The target is an AraC family transcriptional regulator from Bacillales.

Target sequence: MADFHHNFHLFFDEFGLQQQSTKGSEMTMNTPIGDGSIRRLVPRPDLEIVFEELMFHGDYLMPLATTTPMVELHYCLQGTRVIHVERNQYEFVPGTCALQLIDEGKALFEFTGNQPYQALSVGIPVSTFHHYMEDISGARHLHFSSLLGRKPFRLFDEPIDPASAVIIKRLSQSVQTCSIKNLELECNVLELLSSAFQSFLTEPKTPRLSSIERQKIQRARDIMLERMANPPSLVELSRMIGLNDNKLKVGFKELYGTTVFGYLREKRLEKAFLLLQQGDLNVTETSLSVGYSNPSYFSEAFREKYGVNPGNLLRRSF

Starting minibinder sequence: SLAIKLLRLYIYYSDNGKDFFDLVYDIKVDKSDEINEEDVRRLKEFFPGFSREELEELVREIKR

Predicted structure:
């Protein structure tokens, strides 16, 4: 009978890991794809803790098919990692904490070559997740399936808070010296889980934007997309939606994760890709239609973002 | 690599991104060293402007 530990086993199998000792929880990778180590600790049957220290020799794409629903808390300490699930991609960067709701499904893990990756992961089964949700102050009874919907994966992320950073440092030191006891390990990990569940799964106490302000910022997005080729200035945009420049800048970054014009730049390139794939416009016509005044700058930006020249998408058989 | 950049583009921004994700996954789990003609044909549907040689290189990059 498969359990959530099997998902970790499948992950480890992709690296060709070798057991280091009969006493050790450490496994090493020394293969053509990379070097490194994974330390696995299971202080109790419903809790798996994994320290990763990996270095890939080149960019590597790793397939994984999860078989058992689980919850995983992931702290990225060094390097970057991307996970692709269906139409979504999720980037892990140093100093981030991610709470992952994982159902059965396919994932493609993207590893960057010649970059050390260091992370701490904590995995629990859905039953343990529900048990903790009953005990968290301020949390309503949250169900894994409701949080996830009908999707195979959902992720919440934010910077590692200072309290968690102290715990992670303590855990890392104790694991390196082989001095960690199961009770100490469990206590520290439960504290990390409690902090993450409180932060990610309860409502903010002091919302930054009112409902009206959020609507105005969403209107700003719509205006920028409608006028992609000839957008208003930031000052004009703020006047049109009735927010000051600072509220617009801060609120837009809160809602969309980028600056107003950074968002527009990304959307211009996205639309350009789709227009070129359709084949009705050449590169010059496409660049002008999305708002680039200089086709050479467009081609450079497109190649930087997508890794191919825009003309490659126009090369049809007929 | 080009394969990773195209994966990011299609998975996130394209209406058929899930189909492309599934294709890349299927190519990656196939441990055969030989180029599968069906994989090339399916990739051609996503990149009609790519030559046969470019599509074969993309398959090799995904498998790598």
């Amino acid at each position: 009978m498969a359990d959530f530990h099997h998902n970790f086993h499948l992950f480890f199998d992709e690296f060709g890991l070798q057991q280091q000792s009969t006493k050790g929880s450490e496994m090493t990778m020394n293969t053509p794809i990379g070097d490194g180590s994974i330390r696995r600790l299971v202080p109790r049957p419903d809790l798996e803790i994994v320290f990763e220290e990996l270095m890939f020799h080149g960019d590597y794409l790793m397939p994984l098919a999860t078989t058992t629903p689980m919850v995983e808390l992931h702290y990225c300490l060094q390097g970057t990692r991307v996970i692709h699930v269906e139409r979504n991609q999720y980037e892990f960067v140093p100093g981030t904490c991610a709470l992952q709701l994982i159902d059965e499904g396919k994932a493609l893990f993207e590893f960057t070559g010649n970059q050390p990756y260091q992370a701490l992961s904590v995995g629990i089964p859905v039953s343990t997740f529900h048990h903790y949700m009953e005990d968290i102050s301020g949390a309503r009874h949250l169900h894994f399936s409701s949080l996830l919907g009908r999707k195979p994966f959902r992720l919440f992320d934010e910077p590692i808070d200072p309290a968690s950073a102290v715990i992670i440092k303590r855990l890392s030191q104790s694991v390196q010296t082989c001095s960690i006891k199961n009770l100490e390990l469990e206590c520290n990990v439960l504290e990390l889980l409690s902090s993450a569940f409180q932060s990610f799964l309860t409502e903010p106490k002091t919302p930054r934007l009112s409902s009206i302000e959020r609507q105005k910022i969403q209107r700003a997005r719509d205006i920028m997309l409608e006028r992609m080729a000839n957008p208003p200035s930031l000052v004009e945009l703020s006047r049109m939606i009735g927010l000051n420049d600072n509220k617009l800048k801060v609120g837009f970054k809160e809602l969309y994760g980028t600056t107003v014009f950074g968002y527009l730049r990304e959307k211009r390139l996205e639309k350009a890709f789709l227009l070129l794939q359709q084949g009705d416009l050449n590169v010059t016509e496409t660049s002008l239609s999305v708002g680039y005044s200089n086709p050479s700058y467009f081609s450079e930006a497109f190649r930087e973002k997508y890794g191919v020249n825009p003309g490659n998408l126009l090369r049809r058989s007929f | 690599s080009l394969a990773i950049k195209l994966l990011r583009l299609y998975i996130y921004y394209s209406d058929n991104g899930k189909d492309f994700f599934d294709l890349v996954y299927d190519i990656k789990v196939d441990k055969s060293d030989e180029i599968n003609e069906e994989d090339v044909r399916r990739l051609k549907e996503f990149f009609p402007g790519f030559s046969r040689e470019e599509l074969e290189e993309l398959v090799r990059e995904i498998k790598r």

Every structure and binding effect described here comes from computation, not from experiment.

## Variant 1: Gly49Asn

Gly49Asn, in a loop of the binder, leaves predicted affinity about where it was. The glycine only grazes the target's Arg316, while asparagine has a side chain to rest against it. That closer contact brings no clear benefit, so the starting design remains the incumbent, the best design so far.

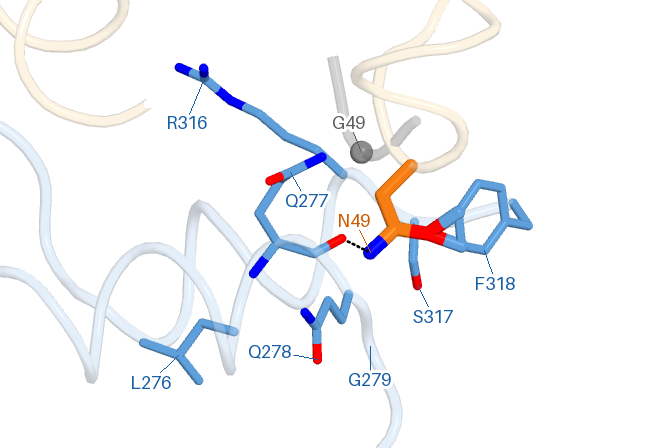
Gly49Asn near target residues including Gln277, Gly279 and Arg316, with the old side chain in gray, the new one in orange and the target's residues in blue. Throughout, dashed lines are the polar contacts of just the one model drawn; the description keeps to bonds found in a majority of the models.

## Variant 2: Ile4Pro

With Ile4Pro, in the binder's first helix, predicted binding is far weaker. Ile4 lies against the target's Asp59 and Glu110, but the proline variant cannot be placed reliably on the target. Proline lacks a backbone amide hydrogen and restricts the chain, so it may distort the start of the helix as well as removing isoleucine's packing.

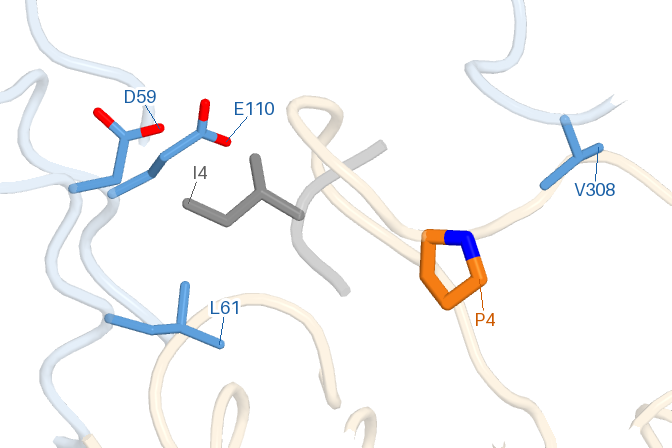
Ile4Pro, laid onto the earlier design's pose, beside the target's Asp59, Leu61 and Glu110.

## Variant 3: Leu7Lys

Leu7Lys, a turn further along the helix, comes out far behind in the prediction. The leucine nestles against the target's Leu61, His84 and Leu108, and with lysine no convincing binding arrangement emerges. The likely problem is the cost of burying a charge against a largely hydrophobic patch.

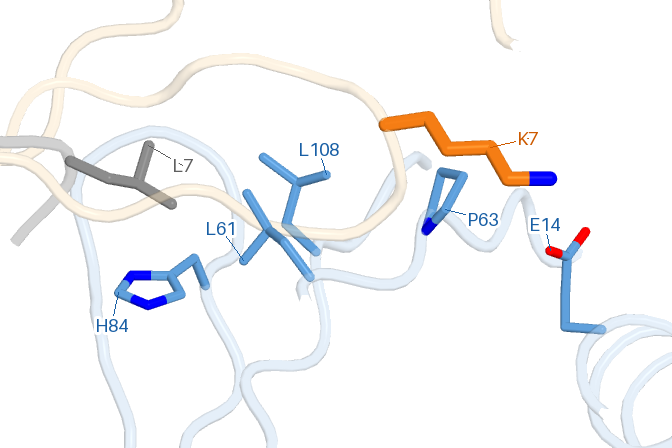
Leu7Lys, superimposed on the earlier pose, with the target's Leu61, His84 and Leu108.

## Variant 4: Gly49Tyr

Gly49Tyr finishes roughly level with the incumbent in the prediction. Where glycine hardly reaches the target's Arg316, the aromatic ring leans on both that residue and the target's Gly279. As with asparagine, extra contact from this loop counts for little, and the mutation is not kept.

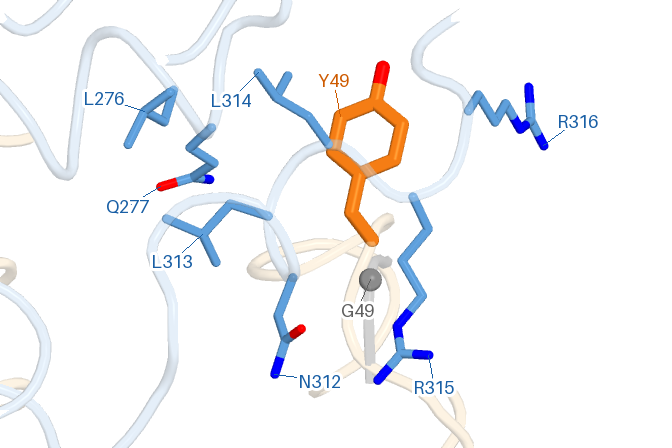
Gly49Tyr near the target's Gln277, Leu314 and Arg316.

## Variant 5: Ser14His/Tyr25Glu

The modelled interface deteriorates sharply with Ser14His/Tyr25Glu. In the incumbent, Ser14 sits in the loop after the first helix and makes a backbone hydrogen bond to the target's Arg87. Tyr25, in the second helix, covers the target's Pro63, Lys106 and Leu108.

The double mutant has no dependable pose. Trading a broad ring for a carboxylate plausibly spoils the nonpolar packing, but the histidine could also be responsible.

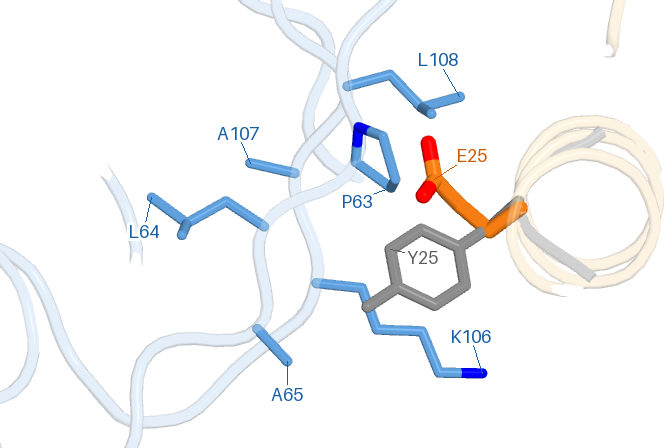
Tyr25Glu, laid onto the earlier pose, facing the target's Pro63, Lys106 and Leu108.

## Variant 6: Tyr12Lys/Gly49Asn

Predicted affinity increases with Tyr12Lys/Gly49Asn, and this variant becomes the incumbent. In the first helix, Lys12 keeps the tyrosine's contact with the target's Gln89 and adds a backbone hydrogen bond to the target's Arg87. Asn49 now meets the target's Leu314.

The whole binder shifts. Its Leu2 gains contacts with the target's Asn312 and Phe318, and its Lys5 with Val308, while its Ile4 leaves the target's Asp59 and its Leu7 leaves Leu61 and His84. Since Gly49Asn alone is neutral, Tyr12Lys is the likelier cause, although the two may cooperate.

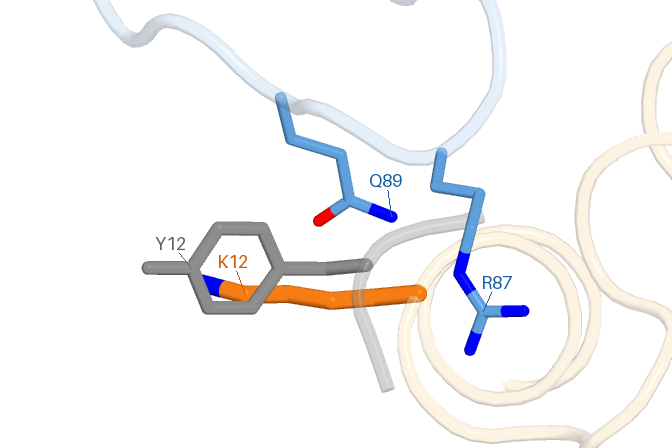
Tyr12Lys beside the target's Arg87 and Gln89.

## Variant 7: Leu2Glu

Leu2Glu, at the start of the first helix, comes out ahead in the prediction and is carried forward. Leucine rests on the target's Val308, Asn312 and Phe318. Glutamate stays against Phe318 and forms a hydrogen bond with Asn312, suggesting that this amide is better served by a polar partner. The binder's Ile4 also regains its contact with the target's Asp59, though some others go, including a hydrogen bond from binder Tyr13 to target Lys305.

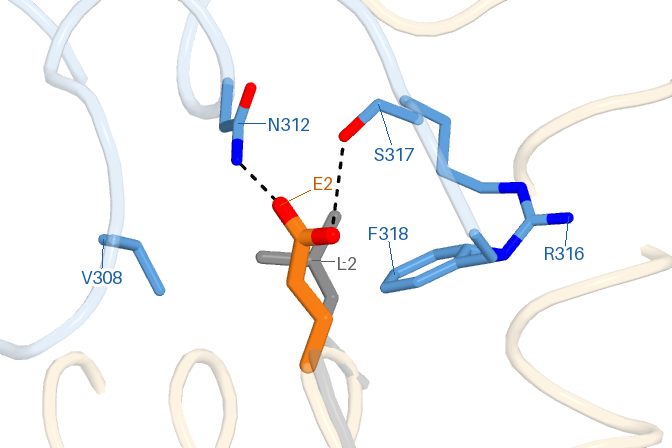
Leu2Glu with the target's Val308, Asn312 and Phe318.

## Variant 8: Val24Ala

Predicted binding is weaker with Val24Ala, in the second helix. Valine sits against the target's Leu108, which the lone methyl group of alanine can scarcely reach. Losing that hydrophobic contact probably explains the decline, though the binder's Ser14 also loses a hydrogen bond to the target's Gln277. Valine stays.

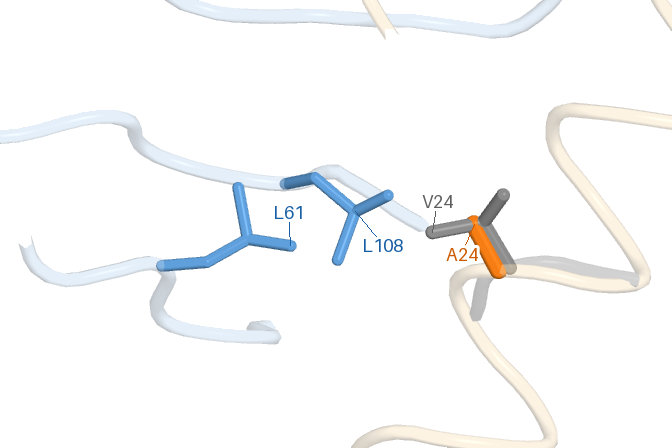
Val24Ala opposite the target's Leu61 and Leu108.

## Variant 9: Ser14Asp/Glu61Trp

Ser14Asp/Glu61Trp makes no real difference to predicted affinity. Asp14 preserves serine's backbone hydrogen bond to the target's Arg87 and its hydrogen bond to the target's Gln277. In the binder's fourth helix, Glu61 only brushes the target's Arg316, whereas tryptophan settles against the target's Leu61. Other contacts come and go, and gains may simply cancel losses. Neither mutation is kept.

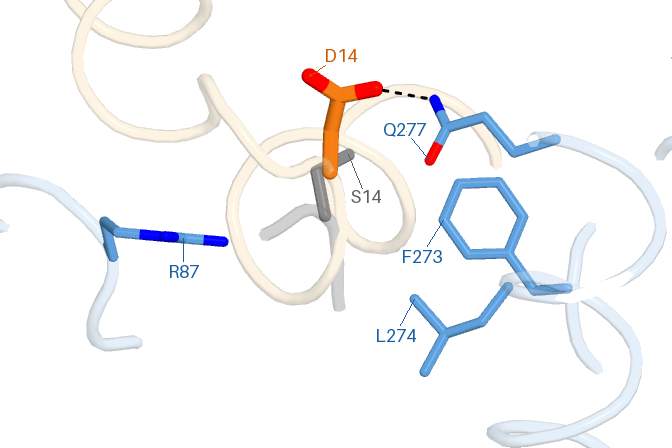
Ser14Asp near the target's Arg87, Phe273 and Gln277.

## Variant 10: Val59Ile

With Val59Ile, in the fourth helix, predicted binding is essentially unchanged. Neither side chain makes lasting contact with the target, so the extra carbon presumably has nothing to contribute to the interface. The incumbent stands.

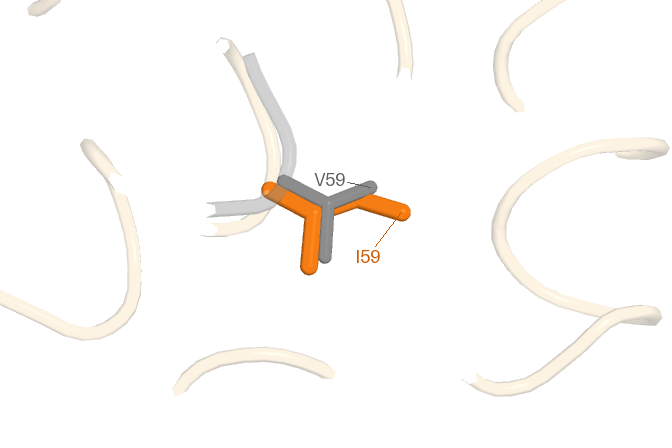
Val59Ile, with no target residue close enough to draw.

## Variant 11: Phe21Leu

Phe21Leu, in the second helix, decreases predicted affinity steeply. The phenylalanine ring spans two stretches of the target, His84 to Glu86 and Lys106 to Leu108. With leucine, the binder's placement becomes uncertain. Being hydrophobic is apparently not enough here, and the broad, flat face of the ring seems to matter.

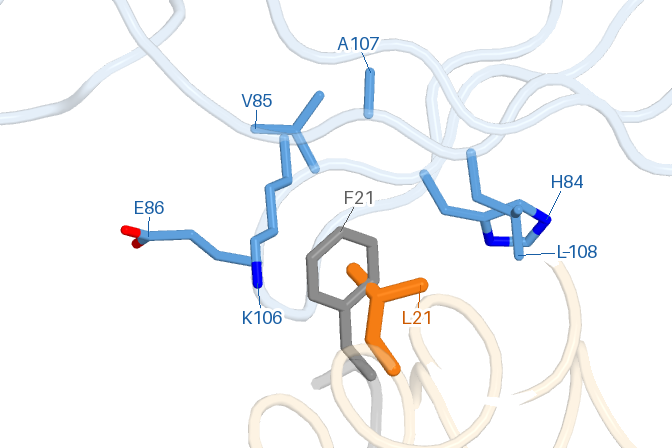
Phe21Leu among the target's His84, Val85, Glu86, Lys106, Ala107 and Leu108.

## Variant 12: Ile11Gln

The modelled interface improves greatly with Ile11Gln, in the first helix, giving a new incumbent. Isoleucine simply lies against the target's His84 and Arg87. Glutamine keeps those contacts, hydrogen-bonds to the target's His84 and Gln89, and also bonds to the target backbone at Glu86 and Asn88.

An amide can both donate and accept hydrogen bonds, so it probably satisfies polar groups around this target loop that a hydrocarbon could only cover. That appears to outweigh the packing lost nearby, such as that of binder Lys12 against target Gln89.

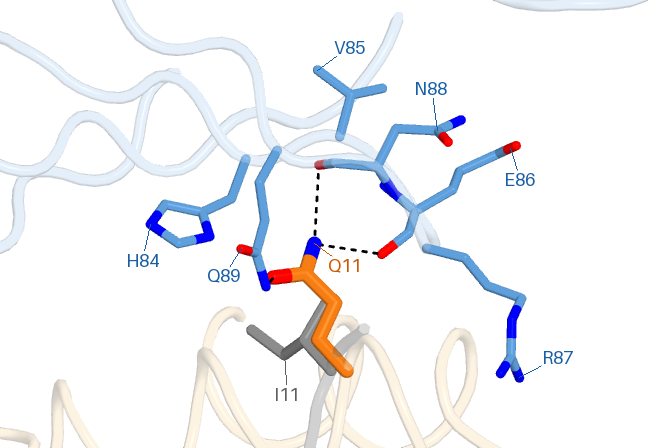
Ile11Gln beside the target segment from His84 to Gln89.

## Variant 13: Arg8Asp/Lys28Thr

Arg8Asp/Lys28Thr falls far behind the incumbent in the prediction. In the first helix, Arg8 forms a salt bridge with the target's Glu110, and aspartate puts a like charge there instead. In the second helix, Thr28 still touches the target's Leu61 and Pro63 but lacks lysine's hydrogen bond to the Leu61 backbone.

The salt bridge from binder Asp22 to target Lys106 also disappears, and new ones elsewhere do not compensate. Charge repulsion is a plausible cause, but the effects of the two mutations cannot be separated.

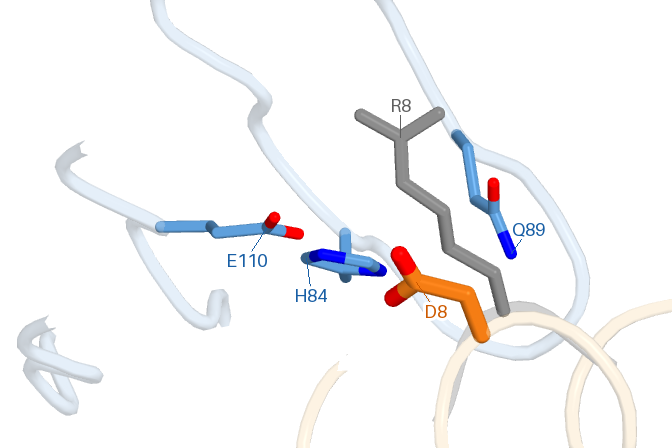
Arg8Asp near the target's His84, Gln89 and Glu110, with the old binder laid onto the new pose.

## Variant 14: Asp22Glu/Arg64Gln

With Asp22Glu/Arg64Gln, predicted binding is much weaker. Asp22, in the second helix, pairs with the target's Lys106, while the binder's terminal Arg64 only skims the target's Tyr60. The variant yields no trustworthy pose. Glutamate's extra length might upset the salt bridge, or losing arginine's charge might matter, but the contacts do not explain so large a drop.

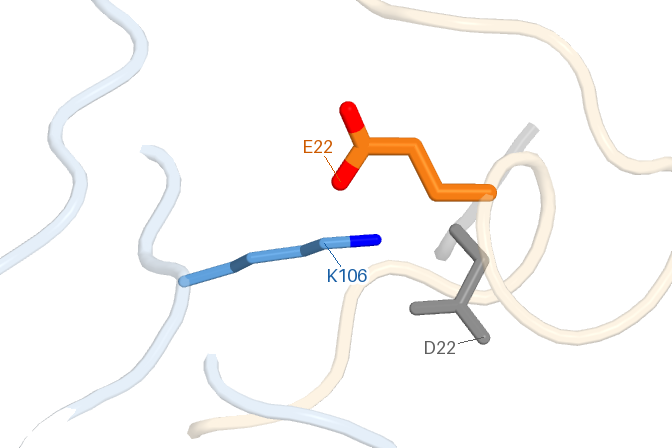
Asp22Glu, superimposed on the earlier pose, next to the target's Lys106.

## Variant 15: Tyr25Val

Predicted affinity decreases greatly with Tyr25Val. The tyrosine stretches across the target's Pro63, Leu64, Lys106, Ala107 and Leu108, whereas valine reaches only Lys106 and Leu108. Unlike the earlier glutamate substitution, this mutation comes alone and adds no charge, which points to the ring's reach as the important feature. Valine's poorer fit in helices may contribute too.

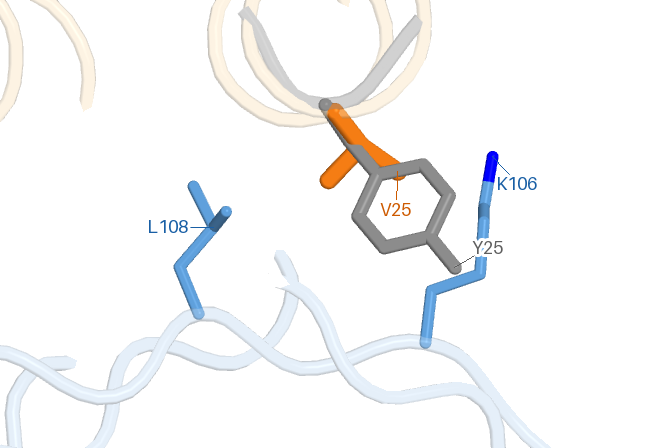
Tyr25Val against the target's Lys106 and Leu108, with the old binder aligned to the new pose.

## Variant 16: Ser14Gln

Ser14Gln makes the modelled interface deteriorate severely. Glutamine retains the backbone hydrogen bond to the target's Arg87 and adds contact with the target's Leu274. However, its binder neighbors Lys12 and Asp15 lose their own backbone hydrogen bonds to Arg87.

A larger side chain may push this loop out of position. That would fit the tolerated aspartate and the poor showing of histidine, although each of those came with a second mutation.

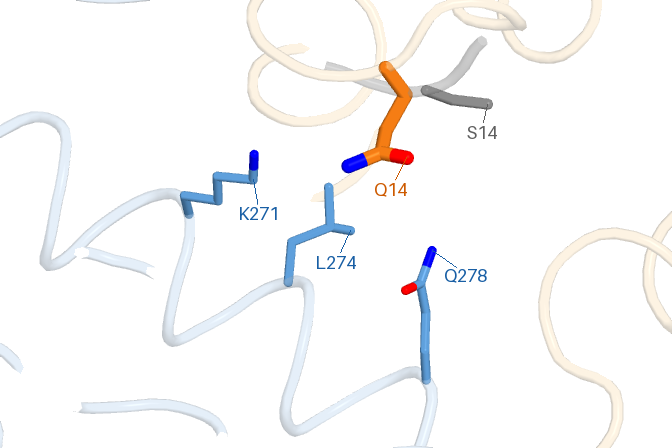
Ser14Gln near the target's Lys271, Leu274 and Gln278, with the old binder laid onto the new pose.

## Variant 17: Gly17Glu

Gly17Glu, at the start of the second helix, comes out far behind in the prediction. Glycine has only glancing contact with the target's Glu86 and Arg87, and glutamate merely grazes Arg87. The clearer losses lie elsewhere: binder Gln11 and Lys12 give up hydrogen bonds to the target's Gln89 and Arg87, respectively, and binder Asp22 loses its salt bridge to target Lys106. Glycine may permit a backbone shape that keeps both helices aligned with their partners.

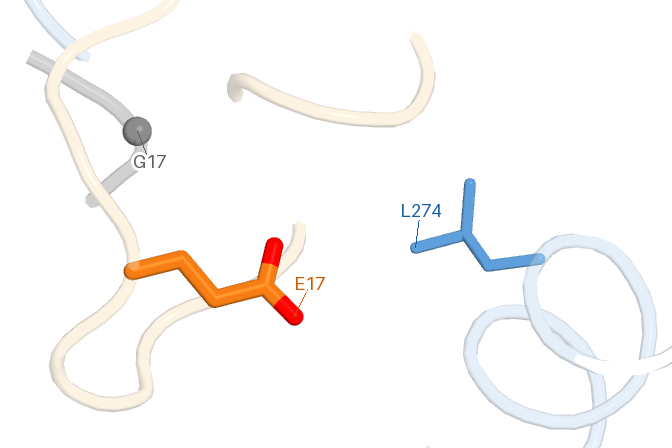
Gly17Glu with the target's Leu274, the old binder superimposed on the new pose.

## What the predictions favor

The best design overall is variant 12, which carries Leu2Glu/Ile11Gln/Tyr12Lys/Gly49Asn. Its predicted binding is far stronger than that of the starting design, and its interface is modelled with confidence.

Final sequence: SEAIKLLRLYQKYSDNGKDFFDLVYDIKVDKSDEINEEDVRRLKEFFPNFSREELEELVREIKR

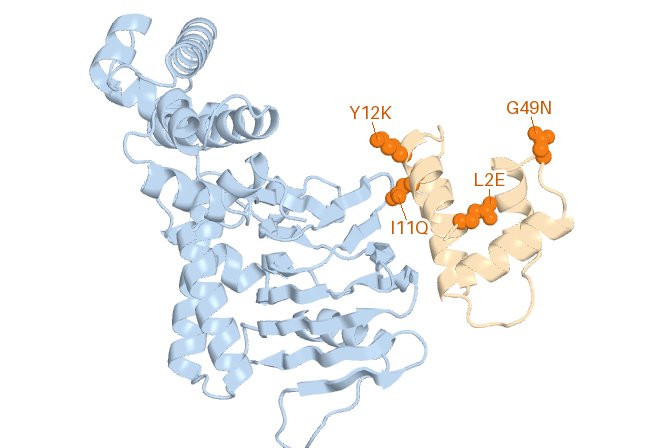
The whole final complex, with the target in pale blue, the binder in pale orange and the side chains that differ from the start as orange spheres.

The predictions favor a binder that meets the target's strands with nonpolar side chains. Broad aromatic rings at binder positions 21 and 25, supported by Val24, cover the surface around the target's Leu108. From the first helix, Leu7 supplies a hydrophobic partner for the target's Leu61 and His84, with Ile4 packed alongside.

The target segment from His84 to Gln89 calls for hydrogen bonds. Glutamine at binder position 11 gives the largest predicted gain, and the backbones of Lys12, Ser14 and Asp15 hold the target's Arg87, an arrangement that seems to need a small residue at 14 and glycine at 17. Glutamate is preferred to leucine at position 2. The best design also keeps the salt bridges from binder Arg8 to target Glu110 and from binder Asp22 to target Lys106, plus Lys28's bond to the target backbone, though none of these positions is tested alone.

The predictions argue against proline at position 4, a charge at 7, smaller side chains at 21, 24 or 25, added bulk at 14 or 17, and probably an acid facing the target's Glu110. The substitutions tried at binder positions 49, 59 and 61 bring no clear predicted benefit, even where they add contact.